Q: The target is the growth inhibitor PemK from Sphingomonas: MTDFRPGALARVPFPYVDKNRLSHRPAVVVAVVPDGPEGPLLWVLMVTSAENPRWPGDIDVIDNHAAVGLPAPSLIRTAKIATVAARDAEWRGDIGPDLWAAVCERLGRHAQAWQSA

The starting binder is a nanobody, numbered sequentially along its chain: QVQLVESGGGLVQAGGSLRLSCAASGNISPIATVGWYRQTPGSQRELVATILIIGGKTAGNTNYVDSVKGRFTISGDNAKNTVYLQMSSLKPEDTAVYYCNLINTNLREGTTYQYWGQGTQVTVSS

Folding the sequences together gives this model.
Amino acid sequence: MTDFRPGALARVPFPYVDKNRLSHRPAVVVAVVPDGPEGPLLWVLMVTSAENPRWPGDIDVIDNHAAVGLPAPSLIRTAKIATVAARDAEWRGDIGPDLWAAVCERLGRHAQAWQSA
Amino acid sequence: QVQLVESGGGLVQAGGSLRLSCAASGNISPIATVGWYRQTPGSQRELVATILIIGGKTAGNTNYVDSVKGRFTISGDNAKNTVYLQMSSLKPEDTAVYYCNLINTNLREGTTYQYWGQGTQVTVSS
Repeated sequence: MTDFRPGALARVPFPYVDKNRLSHRPAVVVAVVPDGPEGPLLWVLMVTSAENPRWPGDIDVIDNHAAVGLPAPSLIRTAKIATVAARDAEWRGDIGPDLWAAVCERLGRHAQAWQSA
Repeated sequence: QVQLVESGGGLVQAGGSLRLSCAASGNISPIATVGWYRQTPGSQRELVATILIIGGKTAGNTNYVDSVKGRFTISGDNAKNTVYLQMSSLKPEDTAVYYCNLINTNLREGTTYQYWGQGTQVTVSS
């Protein structure tokens, strides 16, 4: 049994797909809750194409996308947080220490902005 | 290193409300979670609700199990380092011991540390 860790890149189901077809998207694991109702529950950041408009807090994965397991230039969207069951996720790699440090820094900005509002 | 102090349990009639509190102290990782779990005798504890903690503060991101959605709310008061579980429209099947849980991650070593409160009894009478 493979356990996800913070910094893992996963392929996860997307919540707005129709009932007849499920779409999967890349996501970065940021926290693991081990005792969810369907096994471990993952807190994830959604990853999207670098072709999409930027949001505040996006992290570019442009020149290094293949090295971290992303097939195309991408954005780690730190403002788009979701939960998924680990049993529904598929491990694809690890974003590495530099991108992880950027994730932690951007997530800290969100918490501080929430307080200052 | 982390201590959790729970309060707010008790006896309440069906349809009533209670608010559980979990006051946290100690060294909280830059990314952590707080969760409420419940357990009846002879069963495994089950997750009820969880909230993401970023930089020692609640980030507003929450998740609930289906059986409590719309009735329970997990929230935080960052000034008091306290997480709450507001329980409304209580049912007899919500009767359980409720535990607060905090999960830190040591990101350099890839290990997690879990901390548990002592538990507080919630009893919902019909």

Where do they meet?

A: The nanobody covers a largely hydrophobic surface, including target strand residues Val30, Val33, Trp43 and Ile81, helix residues Trp100 and Leu107, and loop residue Pro6. All three of its CDR loops and part of its framework take part. Structures and outcomes here are computer predictions, with nothing measured in a laboratory.

Q: What does Gln114→Met do in the binder's CDR3?

A: It comes out behind in the prediction. Glutamine only grazes target Pro34, while methionine rests against it. That added contact does not explain the setback.

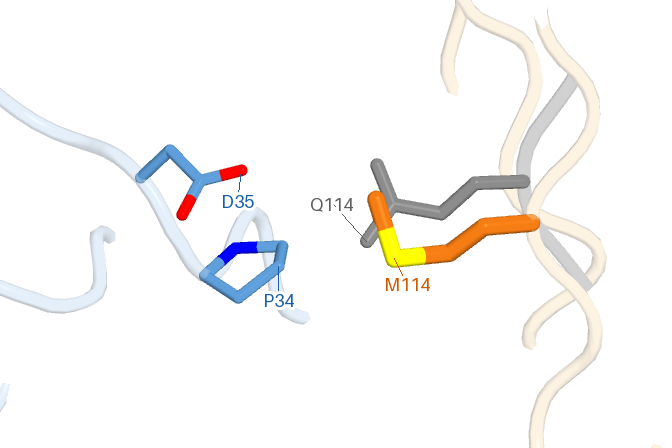
Gln114→Met beside target Pro34 and Asp35, with the old side chain gray, the new one orange and target residues blue. The close-ups each come from a single predicted structure, whose polar contacts are dashed; some don't hold up in repeat predictions, and the text doesn't count them.

Q: And Ile31→Ser in CDR1, with Lys57→Gln in CDR2?

A: The pair falls far behind. Isoleucine sits against target Val30, Trp100 and Leu107, whereas serine offers only a hydrogen bond to Val30's backbone. Neither residue at 57 holds a steady contact, and binder Leu47 loses target Val33. Stripping the hydrophobic patch is the likely cost, though the replacements are not separated.

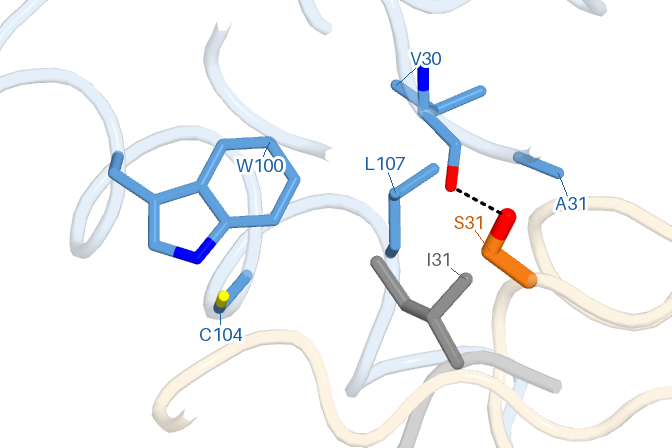
Ile31→Ser near target Val30, Trp100 and Leu107.

Q: How does Thr105→Val fare in CDR3?

A: It comes out ahead and becomes the incumbent. Threonine touches target Pro6; valine also reaches Ala31 and Trp100. Exchanging a hydroxyl for a methyl plausibly suits these nonpolar neighbours. Nearby, binder Ile31 trades target Val30 for Cys104, Glu109's backbone bonds to target Arg5, and binder Leu107 loses Trp100.

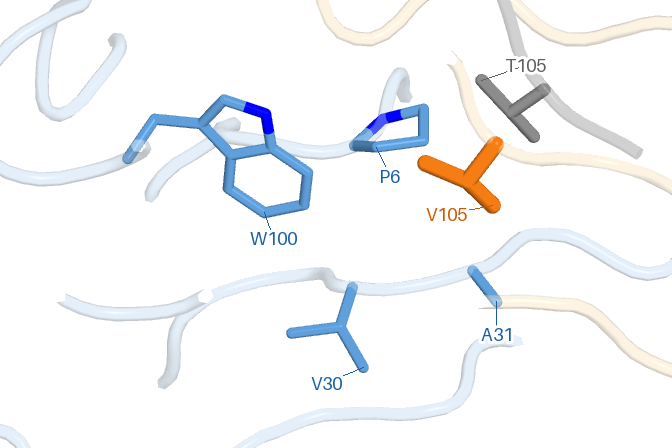
Thr105→Val among target Pro6, Val30, Ala31 and Trp100.

Q: What about Lys57→Asn with Ala59→Phe, both in CDR2?

A: This variant trails the incumbent. Neither original residue has a steady contact. Asparagine skims target Ala111 and phenylalanine lies against His110, Ala111 and Trp114, while binder Ile31 loses Cys104. The new aromatic packing does not translate into a gain, and neither replacement can be singled out.

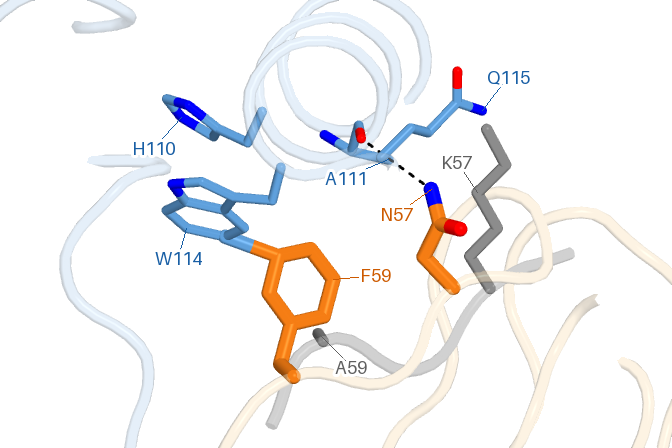
Lys57→Asn and Ala59→Phe near target His110, Ala111, Trp114 and Gln115.

Q: And Lys57→Arg alone?

A: The prediction puts it behind. Both side chains are positive and neither touches the target steadily. Binder Thr50 loses target Trp43, but the cause is unclear.

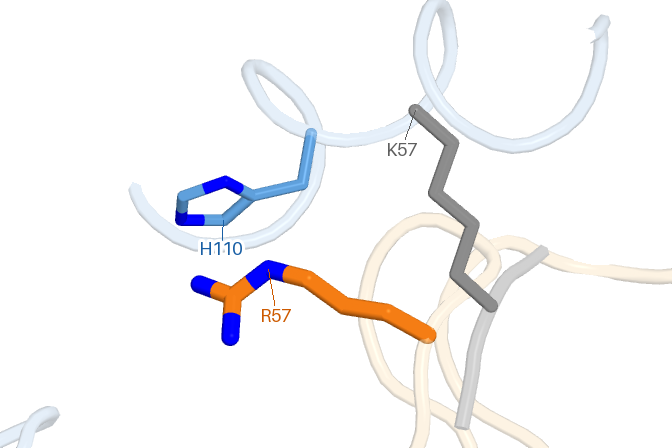
Lys57→Arg near target His110, with the old binder laid onto the new pose.

Q: What happens with Gly110→Arg in CDR3?

A: It moves ahead and joins Val105 in the incumbent. Glycine hardly meets target Arg5, Pro6 and Trp100. Arginine lays its long chain against Pro6 and Trp100 and forms a salt bridge with Asp94, which apparently outweighs the like charge of nearby Arg5. Other contacts rearrange, with binder Ile54 gaining target Trp114 and Val105 losing Trp100.

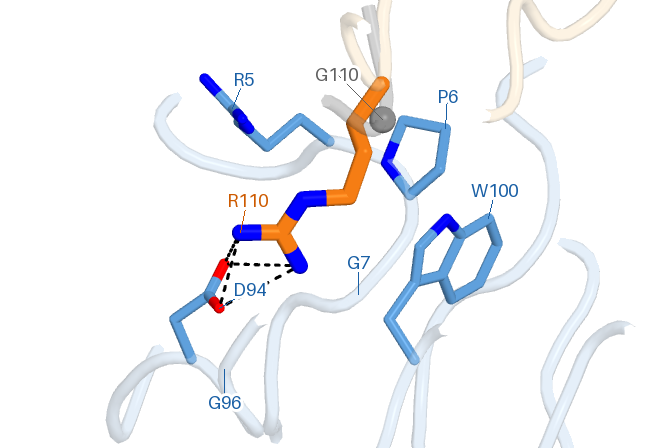
Gly110→Arg near target Arg5, Pro6, Asp94 and Trp100.

Q: What does Leu52→Phe do in CDR2?

A: It lands behind. Leucine nestles against target Trp43 and Ile81; phenylalanine keeps both and adds Val30. The rigid ring may fit less comfortably despite touching more.

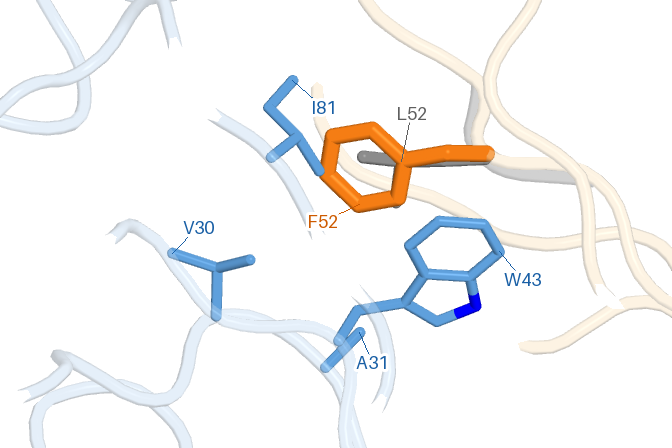
Leu52→Phe near target Val30, Trp43 and Ile81.

Q: And Pro30→Leu in CDR1, with Thr58→Pro in CDR2?

A: Together they come out ahead, and both are carried forward. Pro30 has no steady contact, but leucine settles on target Cys104 and Gly108, where the absence of a side chain leaves room on the helix. Position 58 just brushes target Trp114 either way, and binder Ile54 loses Ala111. Leucine looks the likelier contributor, though it is not tested alone.

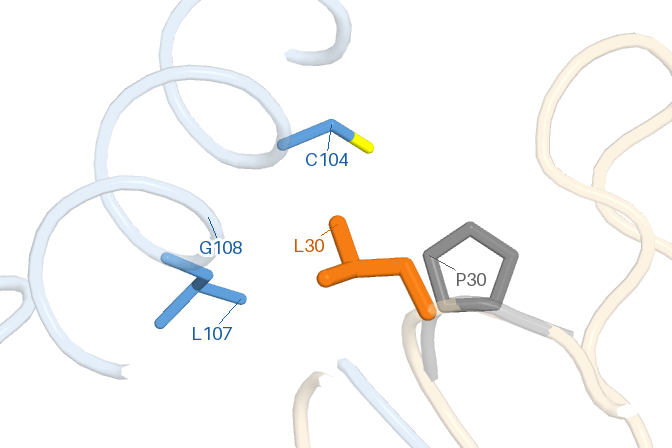
Pro30→Leu near target Cys104, Leu107 and Gly108.

Q: How about Ile54→Gln in CDR2, with Arg110→Trp?

A: That variant drops far behind, and the binder shifts on the target. Glutamine still touches target Leu107, as isoleucine does, but puts a polar group beside it. Tryptophan meets target Val32, giving up Pro6, Trp100 and the Asp94 salt bridge. Binder Leu30 also loses Cys104. Either replacement could be responsible.

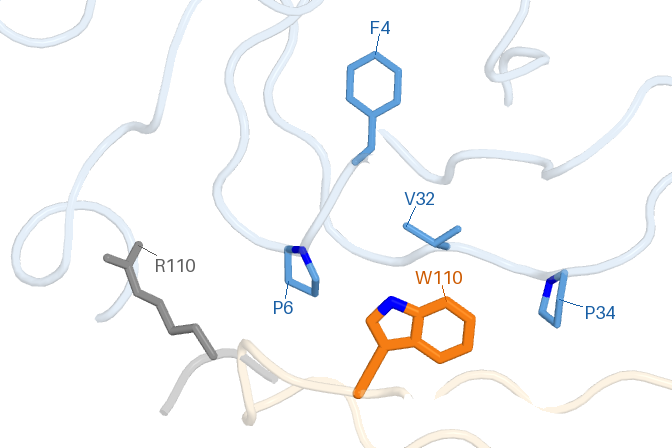
Arg110→Trp near target Phe4, Pro6, Val32 and Pro34, with the old binder laid onto the new pose.

Q: What comes of Leu52→Ala?

A: It ends up behind the incumbent. Alanine keeps target Trp43 but no longer reaches Ile81. Binder Ile54 picks up that contact, yet the small side chain probably leaves the space underfilled.

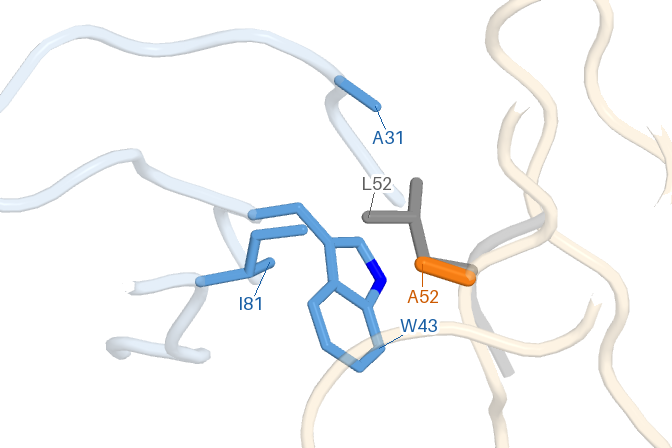
Leu52→Ala near target Ala31, Trp43 and Ile81.

Q: And Leu30→Tyr with Thr33→Val, both in CDR1?

A: The prediction places them far behind. Tyrosine keeps target Gly108, trades Cys104 for Leu107, and hydrogen-bonds to the backbone of Leu107, Gly108 and Ala111. Valine retains threonine's contact with target Val33 and adds Trp43. These richer contacts do not account for the loss, and the blame cannot be divided.

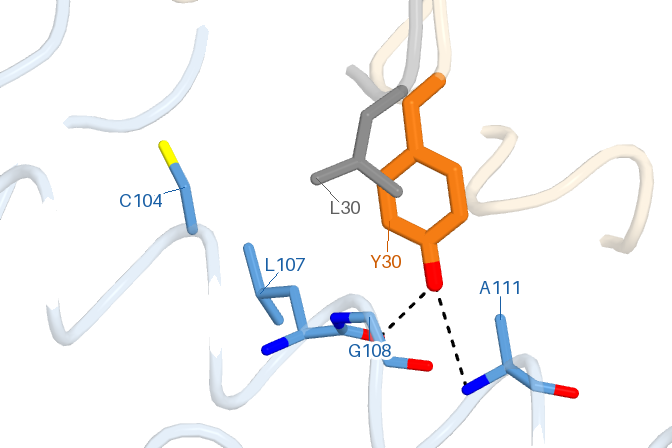
Leu30→Tyr near target Cys104, Leu107, Gly108 and Ala111.

Q: What about Leu52→Tyr?

A: It comes out behind. Like phenylalanine, it adds target Val30 to leucine's Trp43 and Ile81. Two aromatic setbacks suggest that a ring is the wrong shape here.

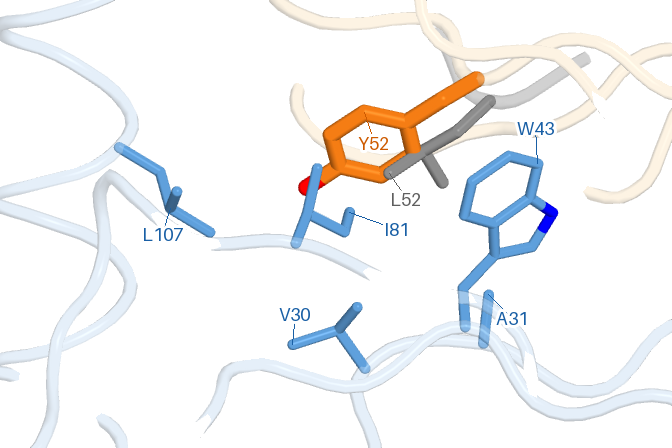
Leu52→Tyr near target Val30, Trp43, Ile81 and Leu107.

Q: And Pro58→Ser?

A: It finishes about level, so proline stays. Both only graze target Trp114, suggesting that proline's rigidity matters little here.

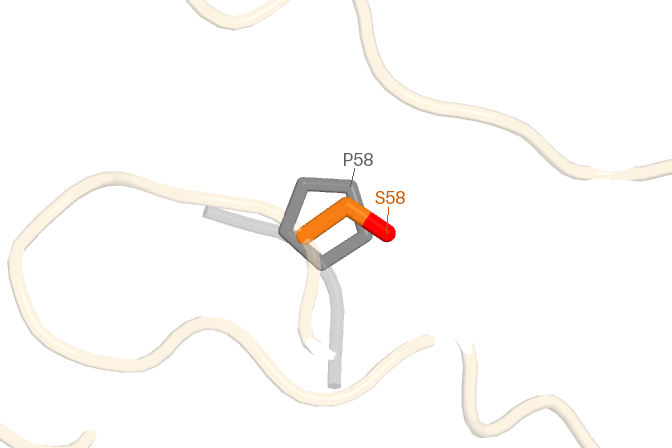
Pro58→Ser, with no target residue close enough to be drawn.

Q: What does the reversal Val105→Thr do?

A: The prediction is essentially unchanged, and valine stays. Threonine keeps target Pro6 and loses Ala31, while binder Asn61 gains a hydrogen bond to target Thr83. Valine's earlier advantage may depend on its surroundings, since Arg110 now covers Trp100.

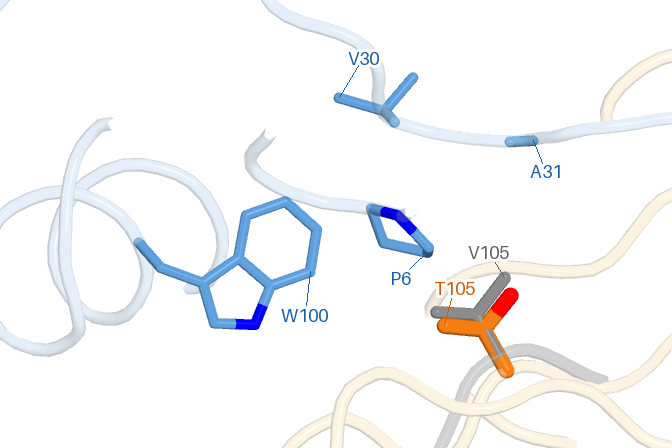
Val105→Thr among target Pro6, Val30, Ala31 and Trp100.

Q: And Leu52→Ile?

A: It runs roughly even with the incumbent, which keeps leucine. Isoleucine touches the same target Trp43 and Ile81, consistent with a preference for a branched aliphatic side chain of this size.

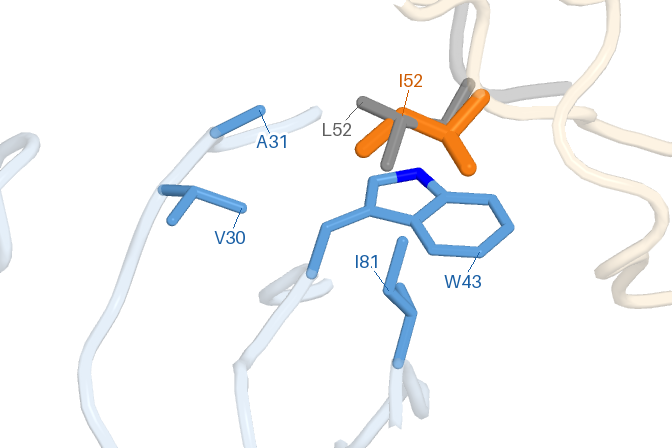
Leu52→Ile near target Val30, Trp43 and Ile81.

Q: Which design is best overall?

A: The one carrying Pro30→Leu, Thr58→Pro, Thr105→Val and Gly110→Arg. It comes out far ahead of the start, with a confidently predicted interface: QVQLVESGGGLVQAGGSLRLSCAASGNISLIATVGWYRQTPGSQRELVATILIIGGKPAGNTNYVDSVKGRFTISGDNAKNTVYLQMSSLKPEDTAVYYCNLINVNLRERTTYQYWGQGTQVTVSS

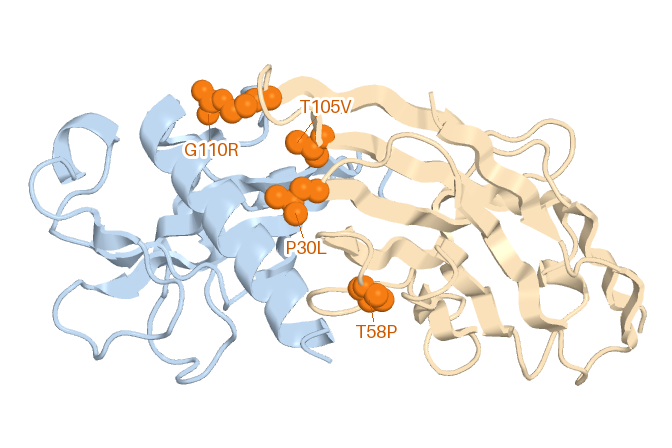
The final complex, with the target pale blue, the binder pale orange and side chains that differ from the start as orange spheres.

Q: What does this target want from a binder?

A: The predictions favor aliphatic side chains on its hydrophobic surface: binder Leu30 on target Cys104 and Gly108, Ile31 on Trp100 and Leu107, Ile54 on Leu107, and leucine or isoleucine at 52 on Trp43 and Ile81. They favor arginine at 110, combining packing with a salt bridge to target Asp94. Lys57 is worth keeping, and in the final model it reaches target Ala111's backbone and Gln115. Binder Asn63 supplies a hydrogen bond to target Thr83, though it is never varied. Position 105 accepts valine or threonine in the final setting, and 58 accepts proline or serine.

The predictions disfavor rings or alanine at 52, arginine at 57 and methionine at 114. Polar residues at 31 or 54, tyrosine at 30 and tryptophan at 110 warrant caution, although each appears only alongside another replacement. Extra contacts alone are a poor guide to what comes out ahead.